# Designing a minibinder against ribosomal protein S15

The target is a *Pelobates* protein annotated as 30S ribosomal protein S15, possibly just one domain of it. Its binding site combines helices and loops rich in arginine and lysine with an N-terminal loop bearing aromatic and acidic side chains.

Target sequence: MYDYDPVRFGLSPREREGIIELLGLMDPIELNKLARTISGSKRVRRGTGKAPSALTGLDTAIDLILKRTRNAEQLLKRKKVSHEVIFQYLRGKNVRVPDTYKKPDLINNVLKLWGIQIEQ

The binder has 89 residues and meets this site with two helices.

Starting binder sequence: SLEEEIEDYREDLAEIELDMKFEKKYAKRQIRRIYRLYEKNKEEDGDEAKAYYNRARYKVKREFRSAMRELRALYALTQAELNELLAAQ

In silico complex, binder last:
Amino acid sequence: MYDYDPVRFGLSPREREGIIELLGLMDPIELNKLARTISGSKRVRRGTGKAPSALTGLDTAIDLILKRTRNAEQLLKRKKVSHEVIFQYLRGKNVRVPDTYKKPDLINNVLKLWGIQIEQ
Amino acid sequence: SLEEEIEDYREDLAEIELDMKFEKKYAKRQIRRIYRLYEKNKEEDGDEAKAYYNRARYKVKREFRSAMRELRALYALTQAELNELLAAQ
Repeated sequence: MYDYDPVRFGLSPREREGIIELLGLMDPIELNKLARTISGSKRVRRGTGKAPSALTGLDTAIDLILKRTRNAEQLLKRKKVSHEVIFQYLRGKNVRVPDTYKKPDLINNVLKLWGIQIEQ
Repeated sequence: SLEEEIEDYREDLAEIELDMKFEKKYAKRQIRRIYRLYEKNKEEDGDEAKAYYNRARYKVKREFRSAMRELRALYALTQAELNELLAAQ
């Protein structure tokens, strides 16, 4: 009963895989902006010059976001993770939802998909 | 444009504030959960329930302090970048 840690921090493997796929659907410009928001500007401020900390690749941006994300719901609620991106992710997973669903409903469907451990 | 960049930084500051609020709520929620579990089990499990509660509470507090330290640092850096941008017009 008390042999495992009941408090989980971080992303499960299923959440991590899903986030990678979902972020891959984002417009690259918006993805880079999100990664910059989460990772901060520390490198630019350490006097490395005027070179912007622009991220050069999708995998690099996604990796930075994953390193700084401790909770899947928190990520999905971010302003830059749009309703449309979440909707497209669900469509790609053959989860059909009404076009009238708002972002919270879409998020709930994603979280259900990532947390469901169903044998059937 | 400069105006778009300024707005992006203001939005970033607002996002970091929401992250700090989330961390506070999450830590409180987790401590309430482990306390309720301890309260439920203390009569039957005694010292084991207490040890579990202490370990879980310590982990929640440690993770909260770490997260808040990082968020405060991020906020300060983001604010400083915005201030530089505003000074340039």

All structures and outcomes here are computed predictions that no experiment has verified. Each step modifies the parent sequence, meaning the best design so far, and is compared with it.

## 1. What does K59E do?

Prediction: K59E is expected to help, and it joins the parent sequence. On binder helix 2, Lys59 forms a salt bridge with target Asp5 and lies against target Phe9. Glu59 keeps only the Phe9 contact, but the pose shifts: binder Tyr26 gains a hydrogen bond to target Asn71, and binder Leu37 and Asn41 settle against target Tyr2. The benefit may come from this rearrangement, or from a better charge match to a largely basic site.

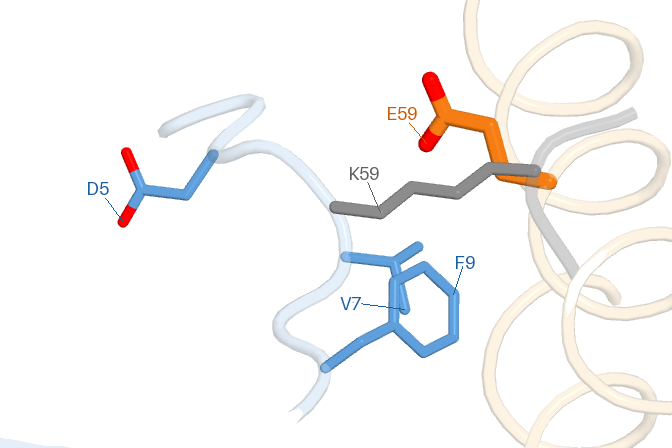
K59E with target Asp5, Val7 and Phe9, showing the old side chain in gray, the new one in orange and target residues in blue. Each close-up shows one of several predicted models, with close polar atoms joined by dashes; the discussion ignores those that don't recur across predictions.

## 2. How does N41M fare?

Prediction: N41M scores below the parent sequence and is dropped. On helix 1, Asn41 rests against target Tyr2. Met41 adds a backbone hydrogen bond to it and reaches target Tyr4, but binder Asp45 and Glu48 lose their hold on Tyr4. Methionine may be displacing more useful contacts.

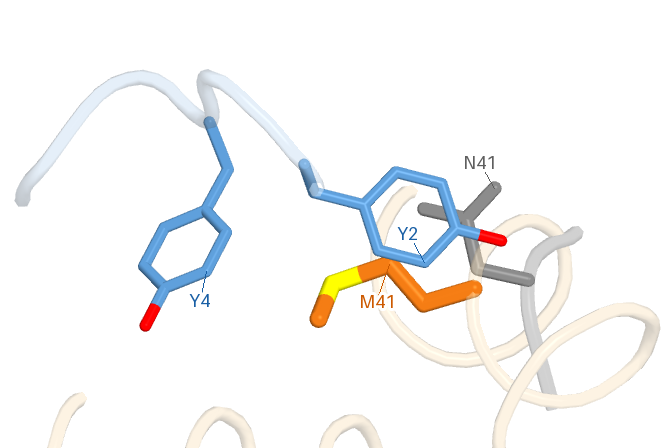
N41M with target Tyr2 and Tyr4, the old binder overlaid on the new pose.

## 3. What follows from E63K?

Prediction: E63K is expected to hurt, so Glu63 stays. This helix 2 glutamate touches target Phe9 and forms a salt bridge with target Arg70. Lysine turns instead to target Asp5 and Val7, and the pose shifts. A positive charge probably sits poorly beside Arg70.

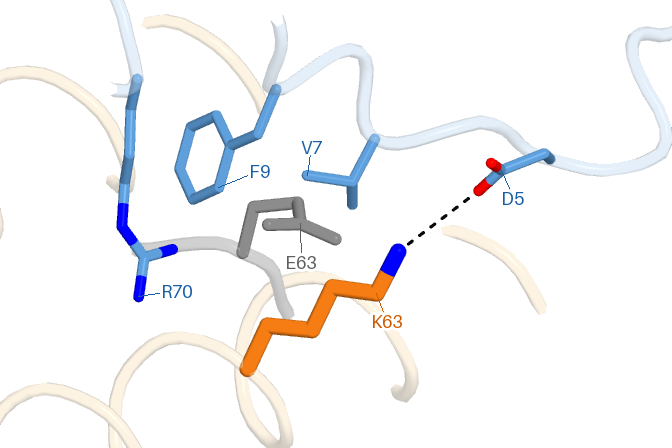
E63K with target Asp5, Val7, Phe9 and Arg70.

## 4. What is the effect of Q30N?

Prediction: The Q30N variant is predicted to bind worse and is set aside. Gln30, on helix 1, only grazes target Val7, Arg8 and Phe9, and the shorter asparagine makes no lasting contact. Binder Tyr26 also loses its bond to target Asn71, suggesting that even a marginal residue can support its neighbors.

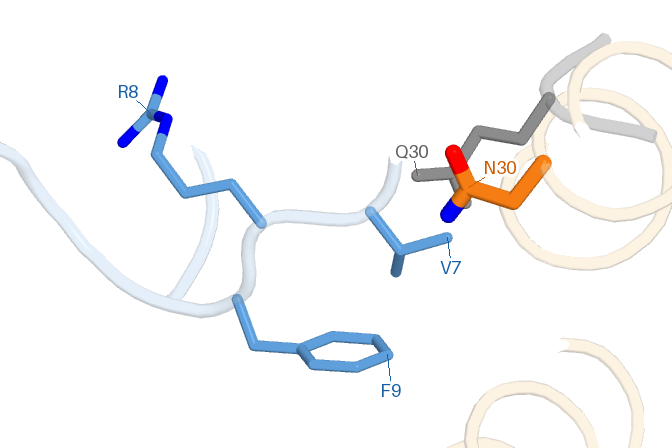
Q30N with target Val7, Arg8 and Phe9.

## 5. What happens with E15D?

Prediction: E15D scores far below the parent sequence and is discarded. From helix 1, Glu15 contacts target Thr37, forms a salt bridge with target Arg78 and hydrogen-bonds to the backbone of target Lys79. With aspartate, the binder cannot be placed reliably. Since the charge is unchanged, shorter reach is a plausible cause.

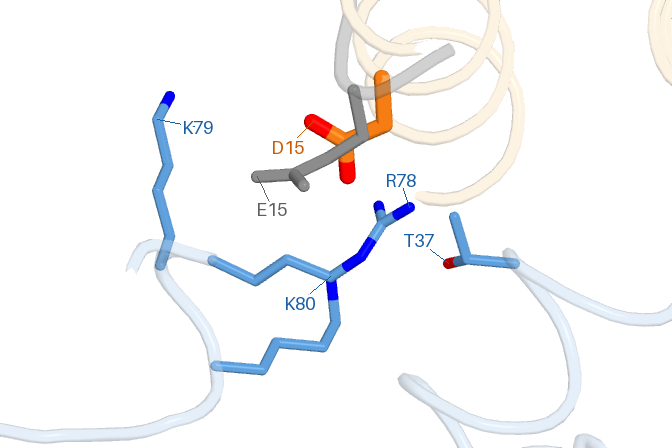
E15D with target Thr37, Arg78, Lys79 and Lys80.

## 6. How does E15R compare?

Prediction: E15R is expected to hurt greatly and is not kept. Again no dependable pose emerges, so there are no new contacts to compare with those of Glu15. Arginine would bring positive charge toward target Lys77, Arg78 and Lys79, where repulsion is likely.

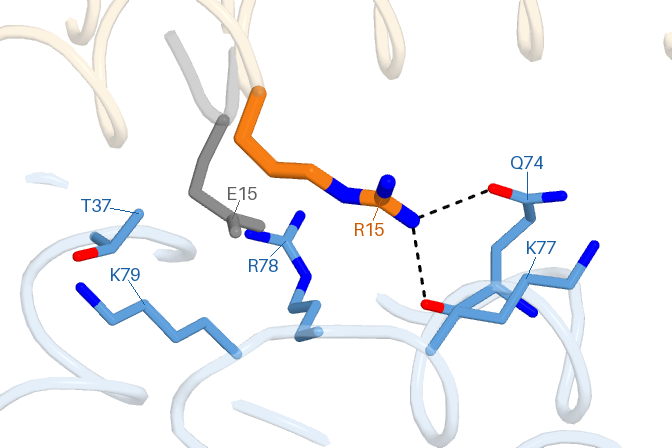
E15R with target Thr37, Gln74, Lys77, Arg78 and Lys79.

## 7. What does D12E do?

Prediction: The D12E variant is expected to be a weaker binder, and the parent sequence stands. Asp12, on helix 1, forms a salt bridge with target Arg36 and a hydrogen bond with target Thr37. Glutamate still touches Thr37 but loses both polar interactions, perhaps because its extra methylene carries the carboxylate too far.

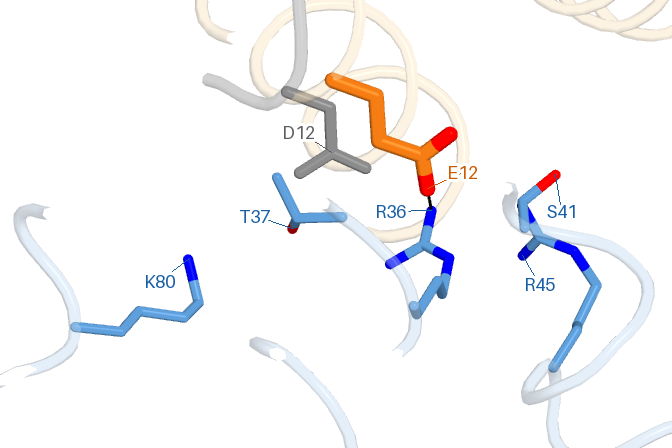
D12E with target Arg36, Thr37 and nearby residues.

## 8. How does E15F/L37H fare?

Prediction: E15F/L37H scores far below the parent sequence, and the pair is rejected. Phe15 trades the polar bonds of glutamate for packing against target Lys77 and Arg78. Farther along helix 1, Leu37 touches only target Tyr2, whereas His37 engages the target from Tyr2 through Asp5. The pose shifts, and binder Asp19 and Phe22 lose target Gln74. This step cannot assign the loss to either substitution.

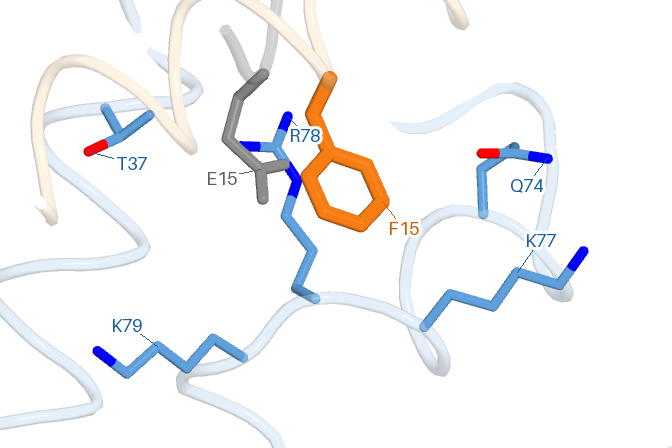
E15F with target Thr37, Gln74, Lys77, Arg78 and Lys79.

## 9. What follows from Y26D/E59M?

Prediction: Y26D/E59M is expected to hurt, and neither substitution is retained. On helix 1, Asp26 has no stable partner, whereas Tyr26 hydrogen-bonds to target Asn71. Met59 lies against target Phe9 as glutamate does, but binder Val60 loses that ring. Removing the long tyrosine may matter, though its effect is not isolated.

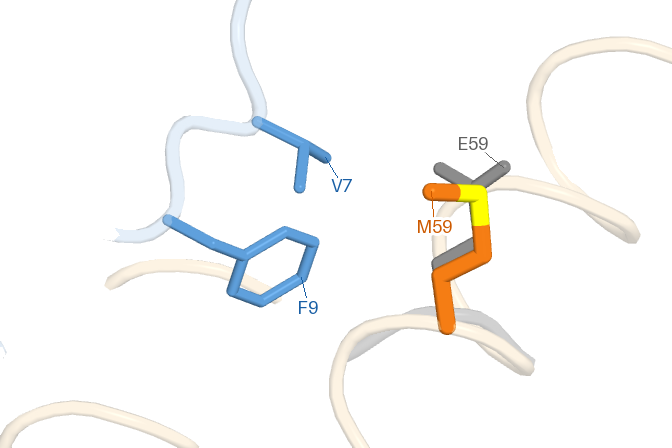
E59M with target Val7 and Phe9.

## 10. What is the effect of E63Q?

Prediction: The E63Q variant is predicted to bind much worse and is dropped. Glutamine stays against target Phe9, while the salt bridge to target Arg70 becomes a hydrogen bond. That weaker pairing may contribute, but the contacts do not explain why this mild substitution costs more than lysine.

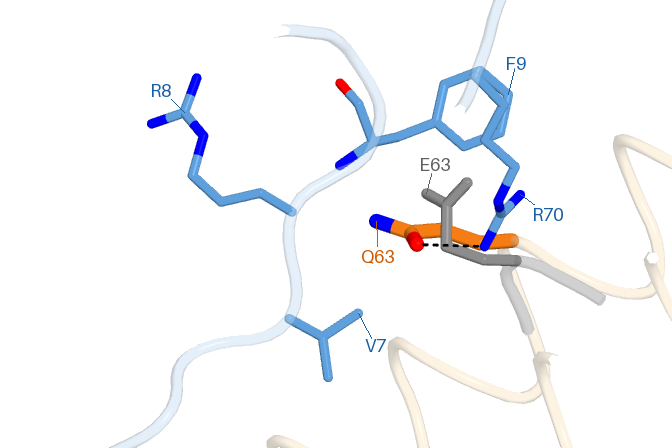
E63Q with target Val7, Arg8, Phe9 and Arg70.

## 11. What happens with L37F?

Prediction: L37F scores below the parent sequence, so leucine remains. Either side chain lies against target Tyr2, but with phenylalanine, binder Asn41 loses that same residue and binder Asp45 loses its hydrogen bond to target Tyr4. The larger ring may disturb the fit along this loop, despite new salt bridges elsewhere.

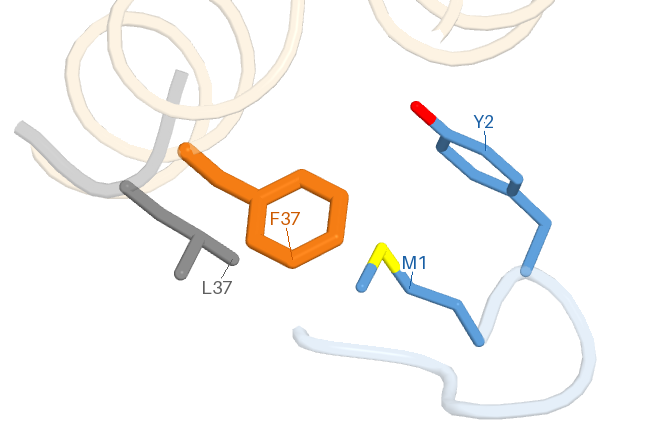
L37F with target Met1 and Tyr2.

## 12. How does E81Q compare?

Prediction: E81Q scores about level with the parent sequence and is not adopted. Both glutamate and glutamine at this helix 2 position rest against target Lys42, so the charge appears to matter little.

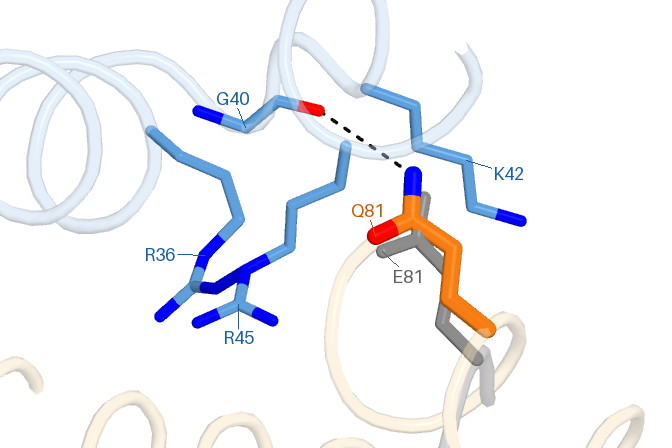
E81Q with target Arg36, Gly40, Lys42 and Arg45.

## 13. What does D12N do?

Prediction: The D12N variant is expected to be a stronger binder and becomes the parent sequence. Asn12 gives up the salt bridge to target Arg36, stays against target Thr37 and gains a hydrogen bond to the backbone of target Gly40. Binder Leu74, Thr78 and Glu81 also pick up target Ser39, Gly40 and Ser41, respectively. An amide can both donate and accept hydrogen bonds, which may suit this stretch of backbone.

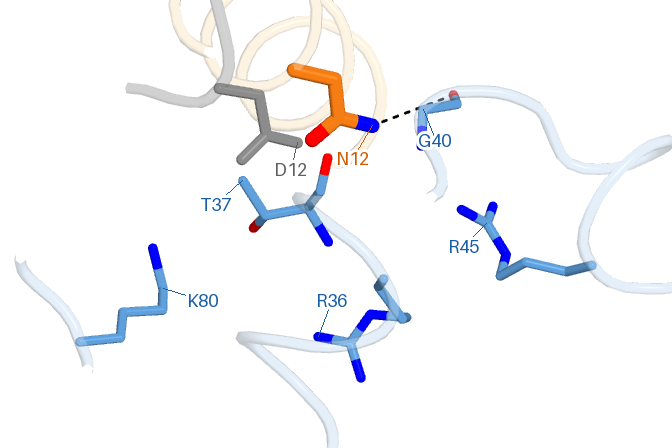
D12N with target Arg36, Thr37, Gly40 and nearby residues.

## 14. How does E15F/E63Y fare?

Prediction: E15F/E63Y scores far above the parent sequence, and both substitutions are carried forward. Phe15 replaces the salt bridge to target Arg78 with packing across target Gln74, Lys77 and Arg78. Tyr63 keeps the contact with target Phe9 and exchanges the salt bridge to target Arg70 for a hydrogen bond. The pose shifts: binder Asp8 pairs with target Lys80, and binder Asn12 moves its hydrogen bond from the backbone of target Gly40 to that of Thr37.

Aromatic rings can lie along the hydrocarbon stems of lysine and arginine, which may be useful here. Neither substitution earns the credit alone, however. The contrast with step 8 suggests that the value of Phe15 depends on the rest of the binder.

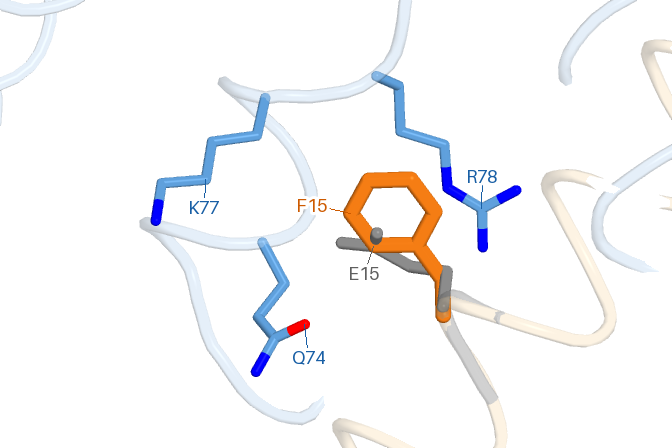
E15F with target Gln74, Lys77 and Arg78, the old binder overlaid on the new pose.

## 15. What follows from D19Q/R33I?

Prediction: D19Q/R33I is expected to hurt badly and is discarded. On helix 1, Asp19 sits against target Arg70, while Gln19 only brushes target Arg70 and Asn71. Binder Phe22 loses Arg70 too. On the same helix, Ile33 contacts target Tyr4, whereas Arg33 skims target Val7. Looser packing around Arg70 may be responsible, but the two substitutions cannot be separated.

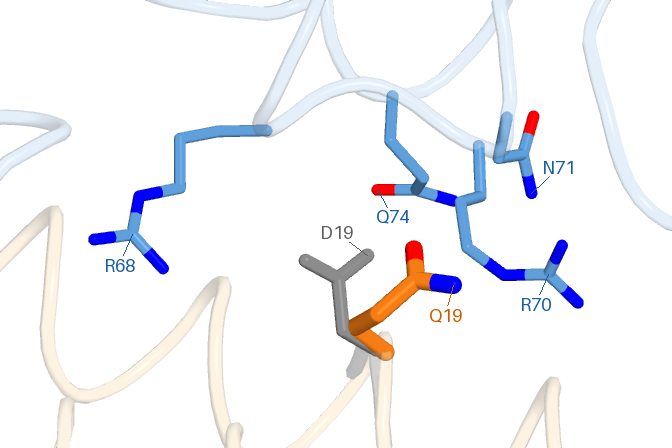
D19Q with target Arg68, Arg70, Asn71 and Gln74.

## 16. What is the effect of D19E?

Prediction: The D19E variant is predicted to bind worse, so Asp19 stays. Glutamate makes only glancing contact with target Arg68 and Arg70, and binder Phe22, Glu23 and Leu71 all lose their packing against the latter. With charge preserved, the added length is the likely problem.

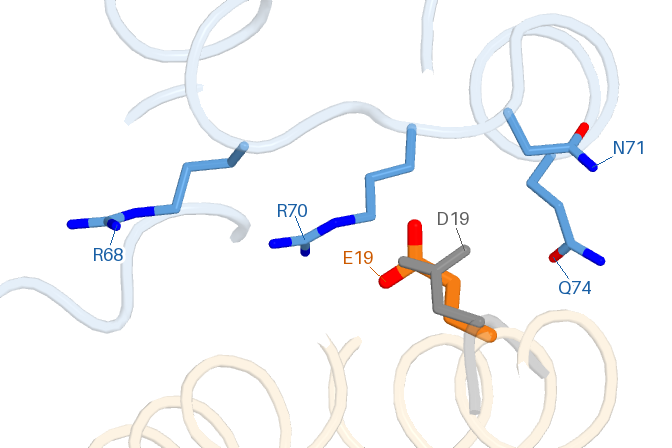
D19E with target Arg68, Arg70, Asn71 and Gln74.

## 17. What happens with F15L?

Prediction: The F15L variant is expected to be a much weaker binder, and Phe15 is retained. Leucine still meets target Gln74 and Arg78 but misses Lys77, and binder Phe22 loses target Arg70. In this pose, hydrophobicity alone seems insufficient without the breadth of the ring.

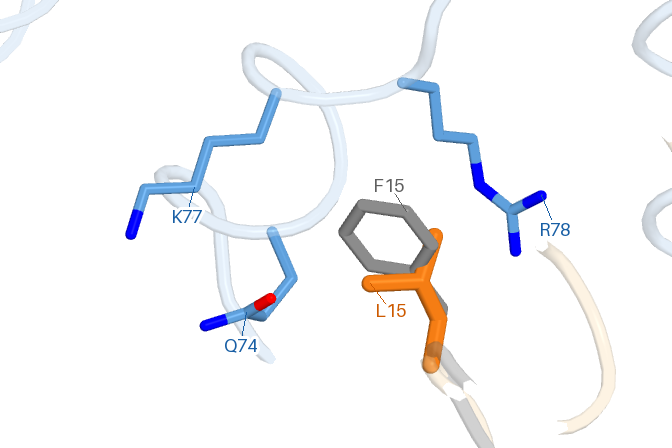
F15L with target Gln74, Lys77 and Arg78.

## What this target wants from a binder

The best design carries D12N/E15F/K59E/E63Y. It scores far above the starting sequence, and its interface is predicted with confidence.

Final binder sequence: SLEEEIEDYRENLAFIELDMKFEKKYAKRQIRRIYRLYEKNKEEDGDEAKAYYNRARYEVKRYFRSAMRELRALYALTQAELNELLAAQ

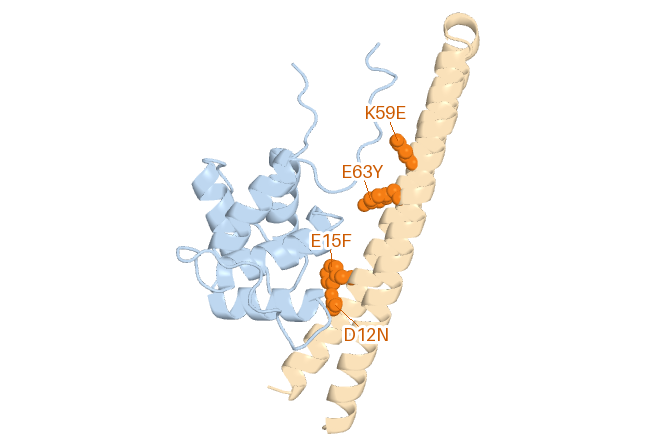
The final complex, with the target in pale blue, the binder in pale orange and side chains that differ from the start as orange spheres.

The predictions favor aromatic residues together at binder positions 15 and 63: phenylalanine across target Gln74, Lys77 and Arg78, and tyrosine linking target Phe9 and Arg70. They also favor a short amide at position 12 beside target Thr37, a short acid at 19 against target Arg70, and glutamate over lysine at 59.

Around these positions, the modelled binder answers the target's positive charge with acids. Its Glu7 and Asp8 pair with target Lys79 and Lys80, and its Glu23 and Glu70 with target Arg70. Along the target's N-terminal loop, the predictions support keeping binder Gln30, Leu37 and Asn41, and less certainly Tyr26. Binder position 81 tolerates either glutamate or glutamine.

In the backgrounds tested, the predictions disfavor longer side chains at binder positions 12 and 19, aspartate, arginine or leucine at 15, and lysine or glutamine at 63. At this site, they appear to reward reach and shape at least as much as matching charge.